# Nanobody variants against an IDEAL domain-containing protein

The target is an IDEAL domain-containing protein from Paenibacillaceae.

Target sequence: MNNISKQAIWQAVNSDEYGDWLVEIAQEHTRLARELIVNKHLTDENKEIFAARIEQLRKERDSILRQFEGR

Starting nanobody, numbered sequentially rather than by an antibody scheme: ELQLVESGGGLVQAGGSLTVSCAASGDDFIILAMGWSRQAPGKERELVAEIGARGKINYADTVKGRFTISRDNAKNTLYLQMNSLKPEDTAMYYCAALTLEDSFGFGFHWGQGTQVTVSG

All structures and binding changes here are computed predictions, not measurements.

## 1. G52→Y

Put simply, G52→Y is predicted to make the binder hold the target far more tightly. The starting design has no reliable placement on the target. With tyrosine in CDR2 it acquires one, the ring lying against target D20, V23 and E24 and hydrogen-bonding to Q27. A broad side chain with a polar tip probably supplies an anchor that glycine cannot. Y52 is carried forward.

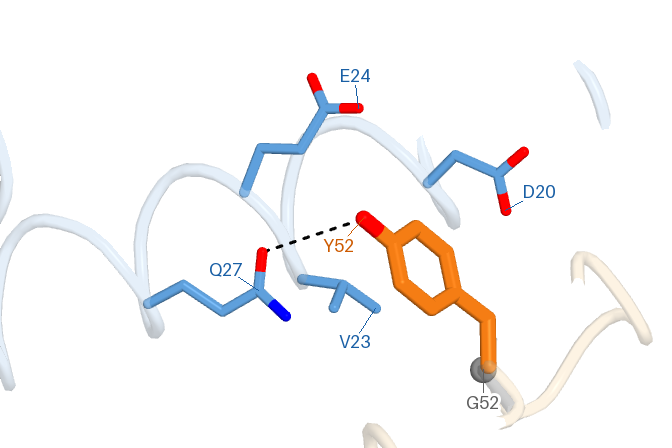
G52→Y beside target D20, V23, E24 and Q27, with the old residue gray, the new one orange and the target's residues blue. Only one of the repeated predictions is pictured each time, with dashes for its possible hydrogen bonds; a bond that most other predictions lack is treated as absent in the text.

## 2. F104→L + F108→L

Compared with the best design so far, F104→L + F108→L produces tighter predicted binding. In CDR3, F104 lies against target M1, N2, I4 and I9; leucine settles on I9 and L65, keeping the backbone hydrogen bond to R61. Binder L108 rests on target T30, which the phenylalanine only grazed. The smaller side chains may fit more comfortably, though neither can be credited alone. Both are kept.

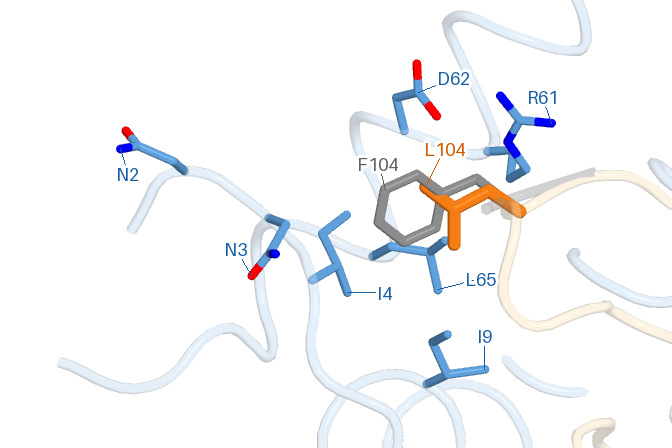
F104→L among target I4, I9, R61 and L65.

## 3. Y52→H + L108→S

Placed in the best design so far, Y52→H + L108→S shifts predicted binding unfavorably. Histidine keeps target V23 and hydrogen-bonds to D20, but no longer reaches E24 or Q27, while serine scarcely meets T30. Binder R54 also leaves target V13, and binder K56 loses its salt bridge to target E24. Either smaller side chain could be responsible, and neither is kept.

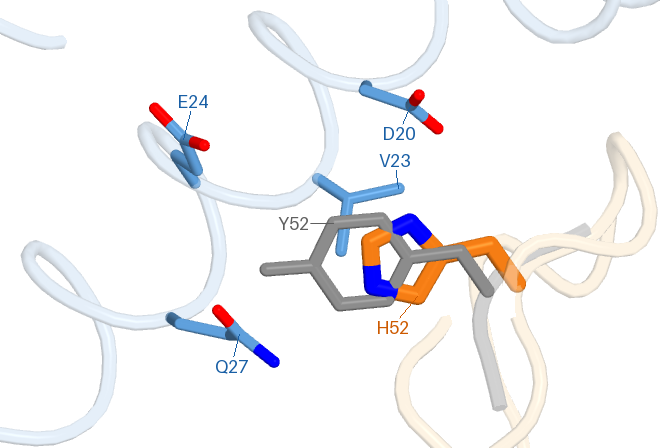
Y52→H beside target D20, V23, E24 and Q27.

## 4. Y52→K + L104→G

As for Y52→K + L104→G, this variant is predicted to bind more loosely. Despite the nearby acids, target D20 and E24, lysine contacts only V23, and binder K56 loses its salt bridge. Glycine keeps the backbone hydrogen bond to target R61 but has no side chain to cover I9 and L65. Lost packing at either site could explain the decline, and the pair is dropped.

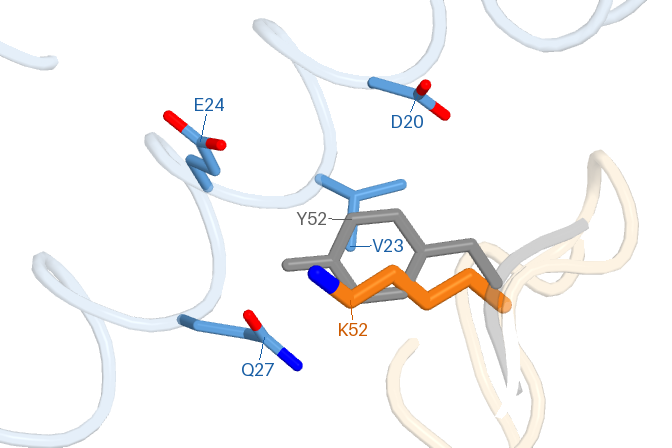
Y52→K beside target D20, V23, E24 and Q27.

## 5. F106→V

With F106→V, modelled binding deteriorates against the best design so far. This CDR3 ring sits among target I25, A26, H29 and R61. Valine keeps A26 and H29 and picks up T30, but loses I25 and R61. A new hydrogen bond from binder Y52 to target E24 does not compensate, suggesting that the ring's reach matters. F106 stays.

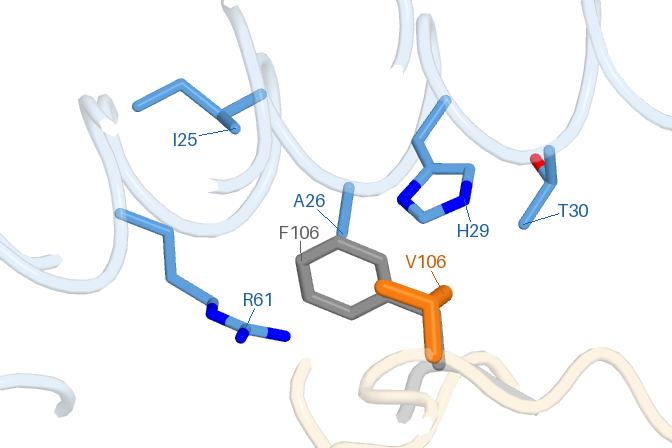
F106→V among target I25, A26, H29, T30 and R61.

## 6. L32→W + L104→Y

In short, L32→W + L104→Y makes predicted binding far weaker. Beforehand, L32 in CDR1 touches target V13 and binder L104 covers target I9 and L65; afterwards, the binder cannot be placed reliably at all. The larger rings may crowd the interface, but there are no dependable contacts to confirm that or single out either one. Both leucines remain.

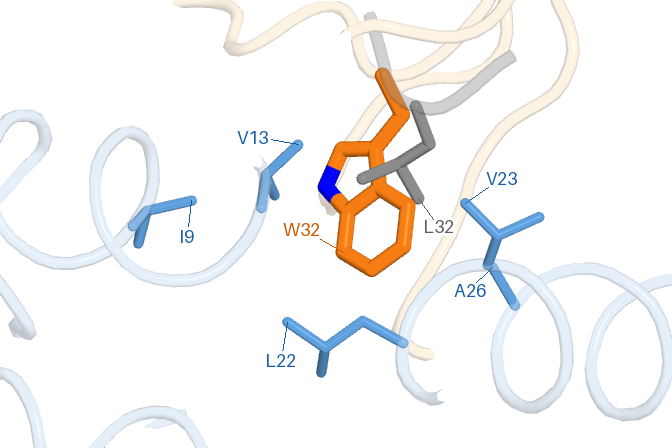
L32→W near target I9, V13, L22, V23 and A26.

## 7. L98→Q

Against the best design so far, L98→Q gives roughly equivalent predicted binding. The CDR3 leucine lies on target A26 and Q27. Glutamine keeps A26 and exchanges the Q27 contact for a hydrogen bond to T30, apparently an even trade on this partly polar stretch of helix. L98 is retained.

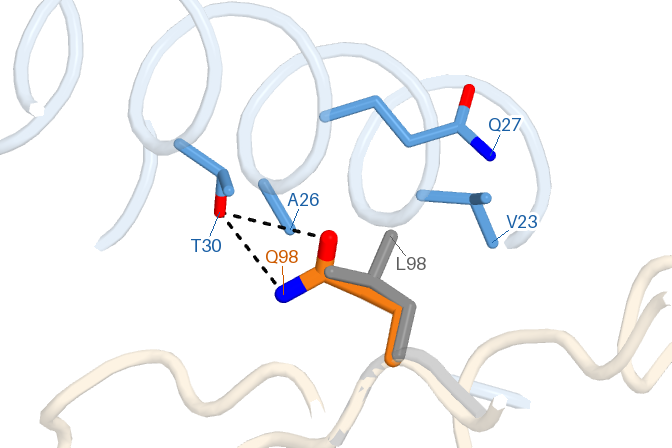
L98→Q beside target V23, A26, Q27 and T30.

## 8. F29→Y + R54→N

Introducing F29→Y + R54→N leaves computed binding about where it was. Binder position 29 loses only a glancing contact with target K6. In CDR2, R54 runs along target V13 through D16 and G19, hydrogen-bonding to the N14 and S15 backbone and forming a salt bridge with D16. Asparagine keeps the N14 packing and S15 bond and adds a hydrogen bond to D20.

Nearby, binder K56 switches its salt bridge from target E24 to D20, and binder A33 and L98 gain target V23. These gains may offset the losses, which include binder Y52 leaving target E24. Neither substitution is adopted.

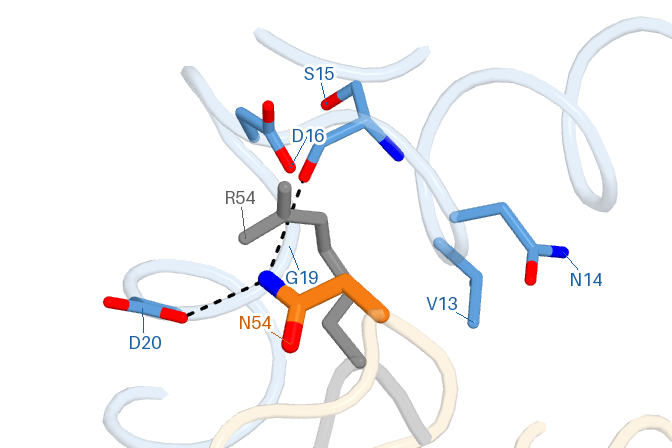
R54→N beside target N14, S15, D16 and D20.

## 9. L98→H

Turning to L98→H, the variant is expected to bind much like the best design so far. Packing moves from target A26 and Q27 to Q27 and T30. Together with the glutamine result, this suggests a tolerant position with several comparable ways to meet the helix. Leucine stays.

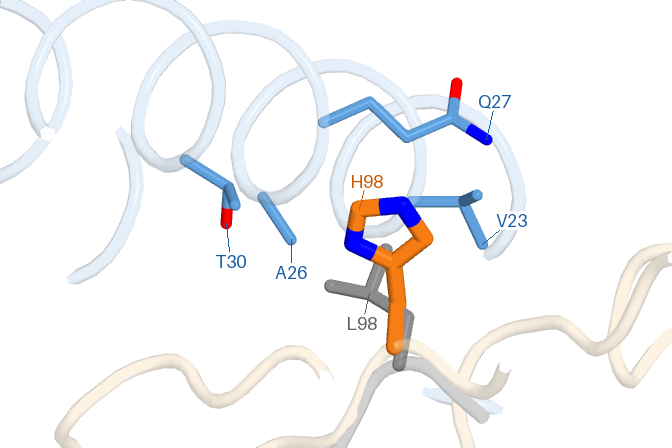
L98→H beside target V23, A26, Q27 and T30.

## 10. R54→E

With R54→E, predicted binding deteriorates sharply. Arginine's salt bridge to target D16 and its hydrogen bonds to the N14 and S15 backbone disappear. Glutamate touches target N14, G19 and D20 and bonds to the D20 backbone, but brings its negative charge close to that aspartate. Since neutral asparagine is tolerated in variant 8, repulsion is a likelier cause than the loss of arginine alone. R54 remains.

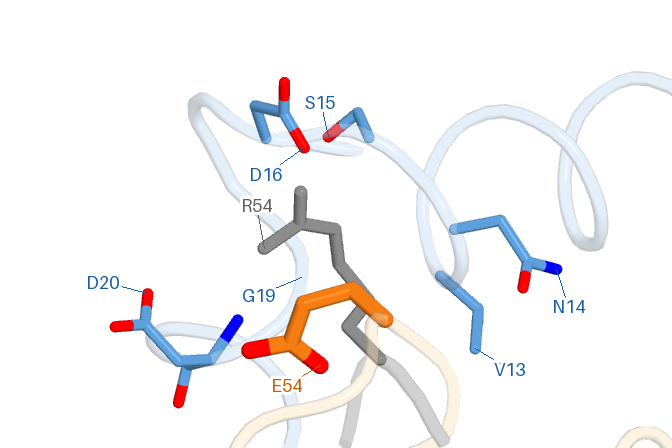
R54→E beside target N14, D16, G19 and D20.

## 11. Y52→H + L108→Y

Simply put, Y52→H + L108→Y weakens the binder's predicted hold. Histidine again meets target D20 and V23 without reaching E24 or Q27, and binder R54 again leaves target V13. This time binder position 108 stays against target T30, so suspicion falls mainly on losing Y52, although that change is not isolated. The pair is set aside.

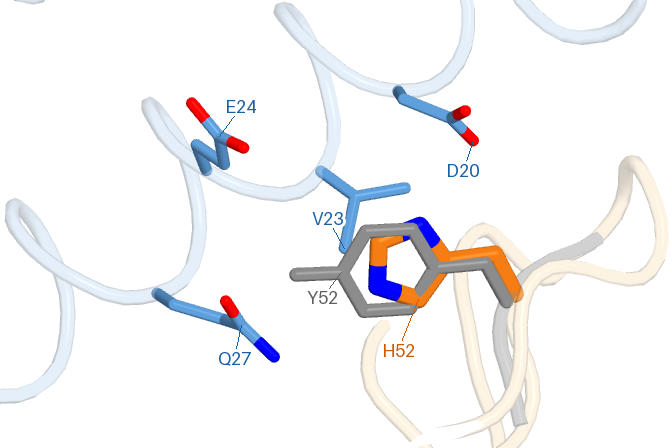
Y52→H with target D20, V23, E24 and Q27.

## 12. Y52→N + R54→S

Relative to the best design so far, Y52→N + R54→S produces looser modelled binding. Both short side chains hydrogen-bond to target D20. However, asparagine gives up target E24 and Q27, serine abandons the stretch from V13 to D16, and binder K56 loses its salt bridge. The new bonds seem insufficient to replace so much contact, and neither substitution is kept.

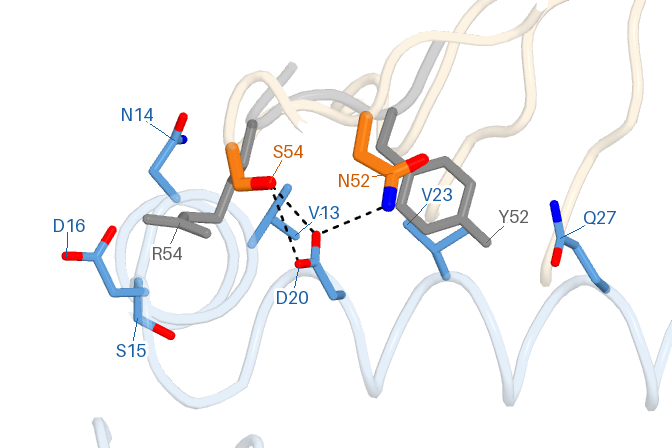
Y52→N + R54→S near target N14, D16, D20, V23 and Q27.

## 13. L100→F + L104→R

Built into the best design so far, L100→F + L104→R shifts computed binding for the worse. Phenylalanine keeps target I9 and L65 and adds M1 and R61. Arginine makes no lasting contact, forfeiting leucine's packing and backbone hydrogen bond, and binder L108 comes off target T30. A positive charge plausibly suits this hydrophobic patch beside target R61 poorly, though the new ring could also crowd the loop. Both are discarded.

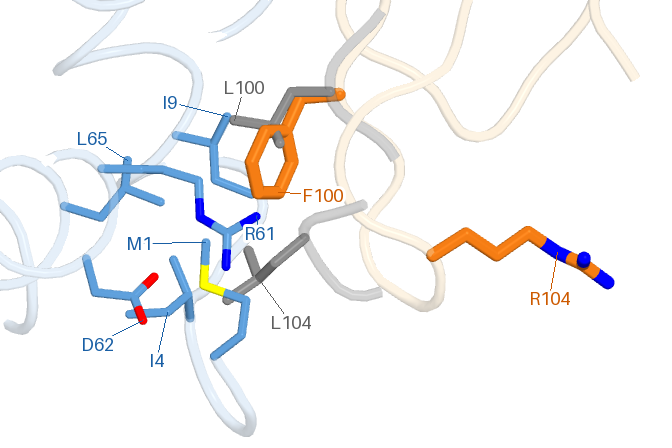
L100→F + L104→R among target M1, I9, R61 and L65.

## 14. R54→N + L104→G

In the case of R54→N + L104→G, the prediction is looser binding. Asparagine rearranges the CDR2 contacts much as in variant 8, while glycine again uncovers target I9 and L65. Binder I30 also loses target W10. Because the earlier asparagine variant holds level, glycine is the likelier liability, through lost packing or a floppier loop. The pair is not kept.

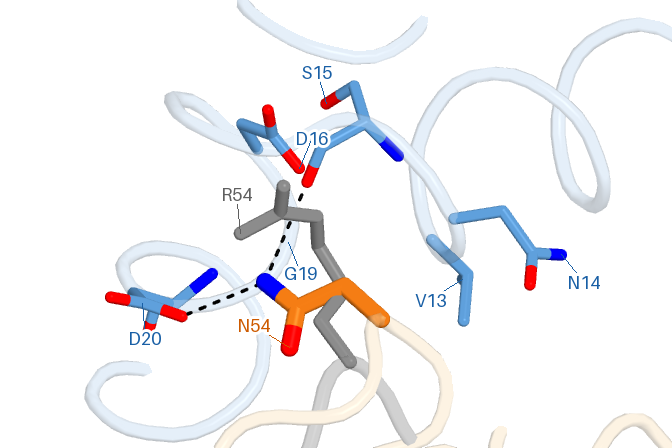
R54→N with target N14, S15, D16 and D20.

## 15. A33→L + L104→S

With A33→L + L104→S, predicted binding holds roughly steady. Serine loses target I9 and L65 but preserves the backbone bond to R61. In CDR1, leucine presses on target V23 and Q27, where alanine only brushed V23. That gain may balance the loss, or serine may simply be tolerated better than glycine. The best design so far is unchanged.

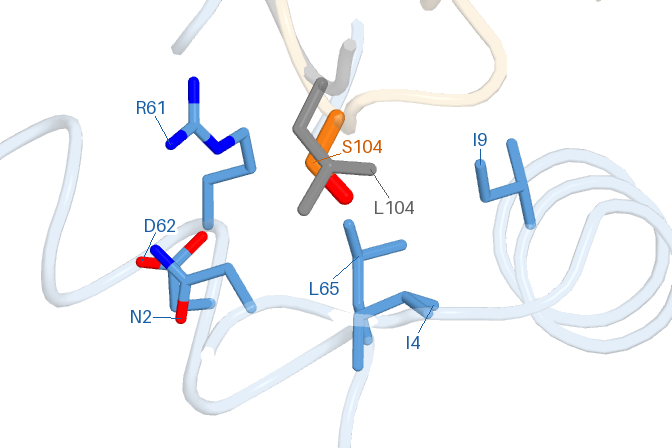
L104→S among target I4, I9, R61 and L65.

## 16. L100→I + E101→D

In plain terms, L100→I + E101→D is predicted to make the binder stick more tightly. Isoleucine keeps target I9 and releases L65, and aspartate skims I9 where glutamate had no lasting contact. These local changes hardly explain the gain. Elsewhere, binder L104 now leans on target R61 and binder Y52 hydrogen-bonds to target E24, so the interface may seat better overall. Both substitutions are carried forward, their separate contributions unknown.

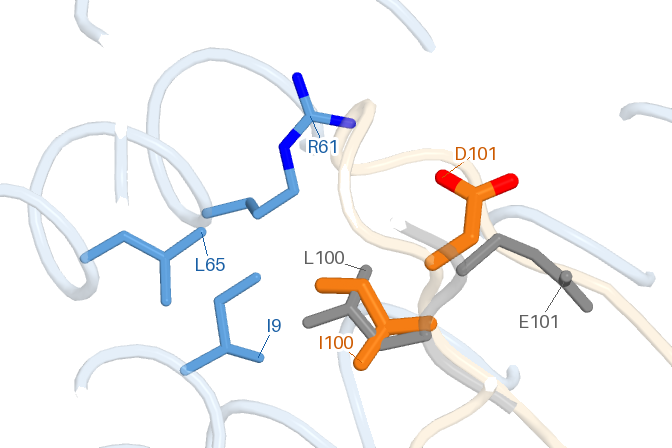
L100→I + E101→D near target I9, R61 and L65.

## 17. F29→D

Compared with the best design so far, F29→D yields about the same predicted binding. Phenylalanine only grazes target K6, and aspartate has no steady partner. The neighboring binder D28 gains a salt bridge and a backbone hydrogen bond to target K6, perhaps too exposed to water to add much. F29 stays.

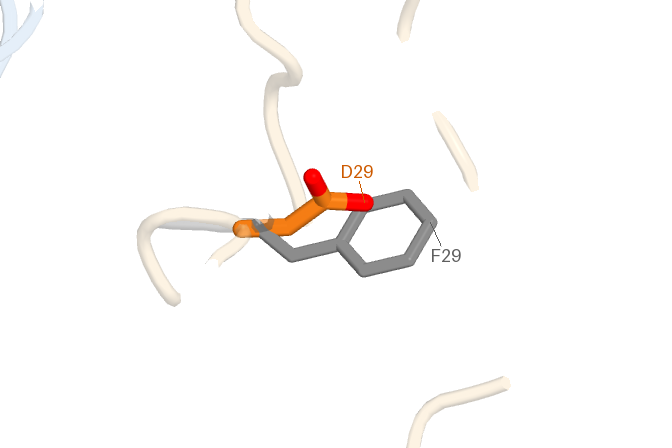
F29→D, with no target residue close enough to be drawn.

## 18. D102→L

Placed in the best design so far, D102→L leaves modelled binding essentially unchanged. Aspartate brushes target I9, whereas leucine rests against K6. Contact with a flexible lysine probably offers little, and the substitution is not adopted.

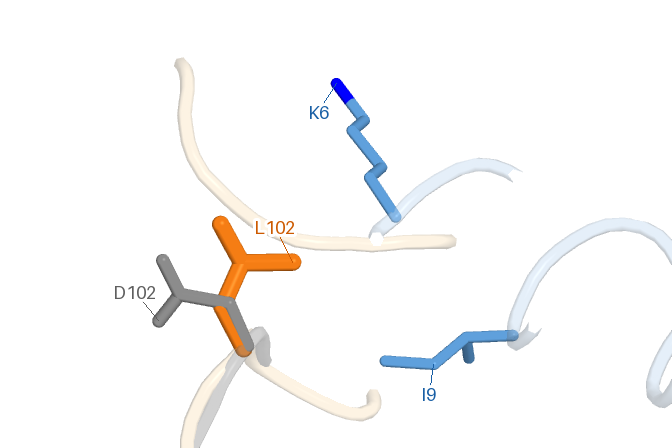
D102→L near target K6 and I9.

## What the predictions favor

The best design overall is variant 16, carrying G52→Y + L100→I + E101→D + F104→L + F108→L. It has a confidently modelled interface and is predicted to bind far better than the start.

Final sequence: ELQLVESGGGLVQAGGSLTVSCAASGDDFIILAMGWSRQAPGKERELVAEIYARGKINYADTVKGRFTISRDNAKNTLYLQMNSLKPEDTAMYYCAALTIDDSLGFGLHWGQGTQVTVSG

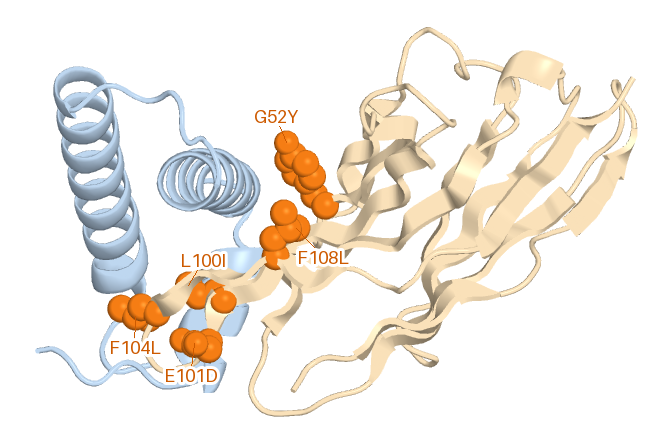
The final complex, with the target pale blue, the binder pale orange and side chains that differ from the start as orange spheres.

In CDR2, the predictions favor tyrosine at 52, spread over target D20, V23 and E24 and, in the final complex, hydrogen-bonded to E24. Variants with histidine, lysine or asparagine there all fare worse, though each carries another substitution. Binder R54 and K56 pair with target D16 and E24, respectively, and binder E50 hydrogen-bonds to target Q27. Asparagine appears acceptable at 54.

Elsewhere they favor hydrophobic side chains of suitable size. Binder F106 reaches target I25, A26, H29 and R61. Binder L104 covers target I4, I9, R61 and L65 and makes a backbone hydrogen bond to R61, while binder I100, favored together with D101, meets target I9. In CDR1, I30 lies on target K6, I9 and W10, and L32 on target V13 and L22. Binder positions 29, 98 and 102 tolerate the substitutions tried.

The predictions argue most clearly against glycine at 52, glutamate at 54 beside the target's acidic patch, and shrinking F106 to valine. On the less certain evidence of paired substitutions, they also disfavor glycine or arginine at 104, and bulky aromatics at 32 and 104 together.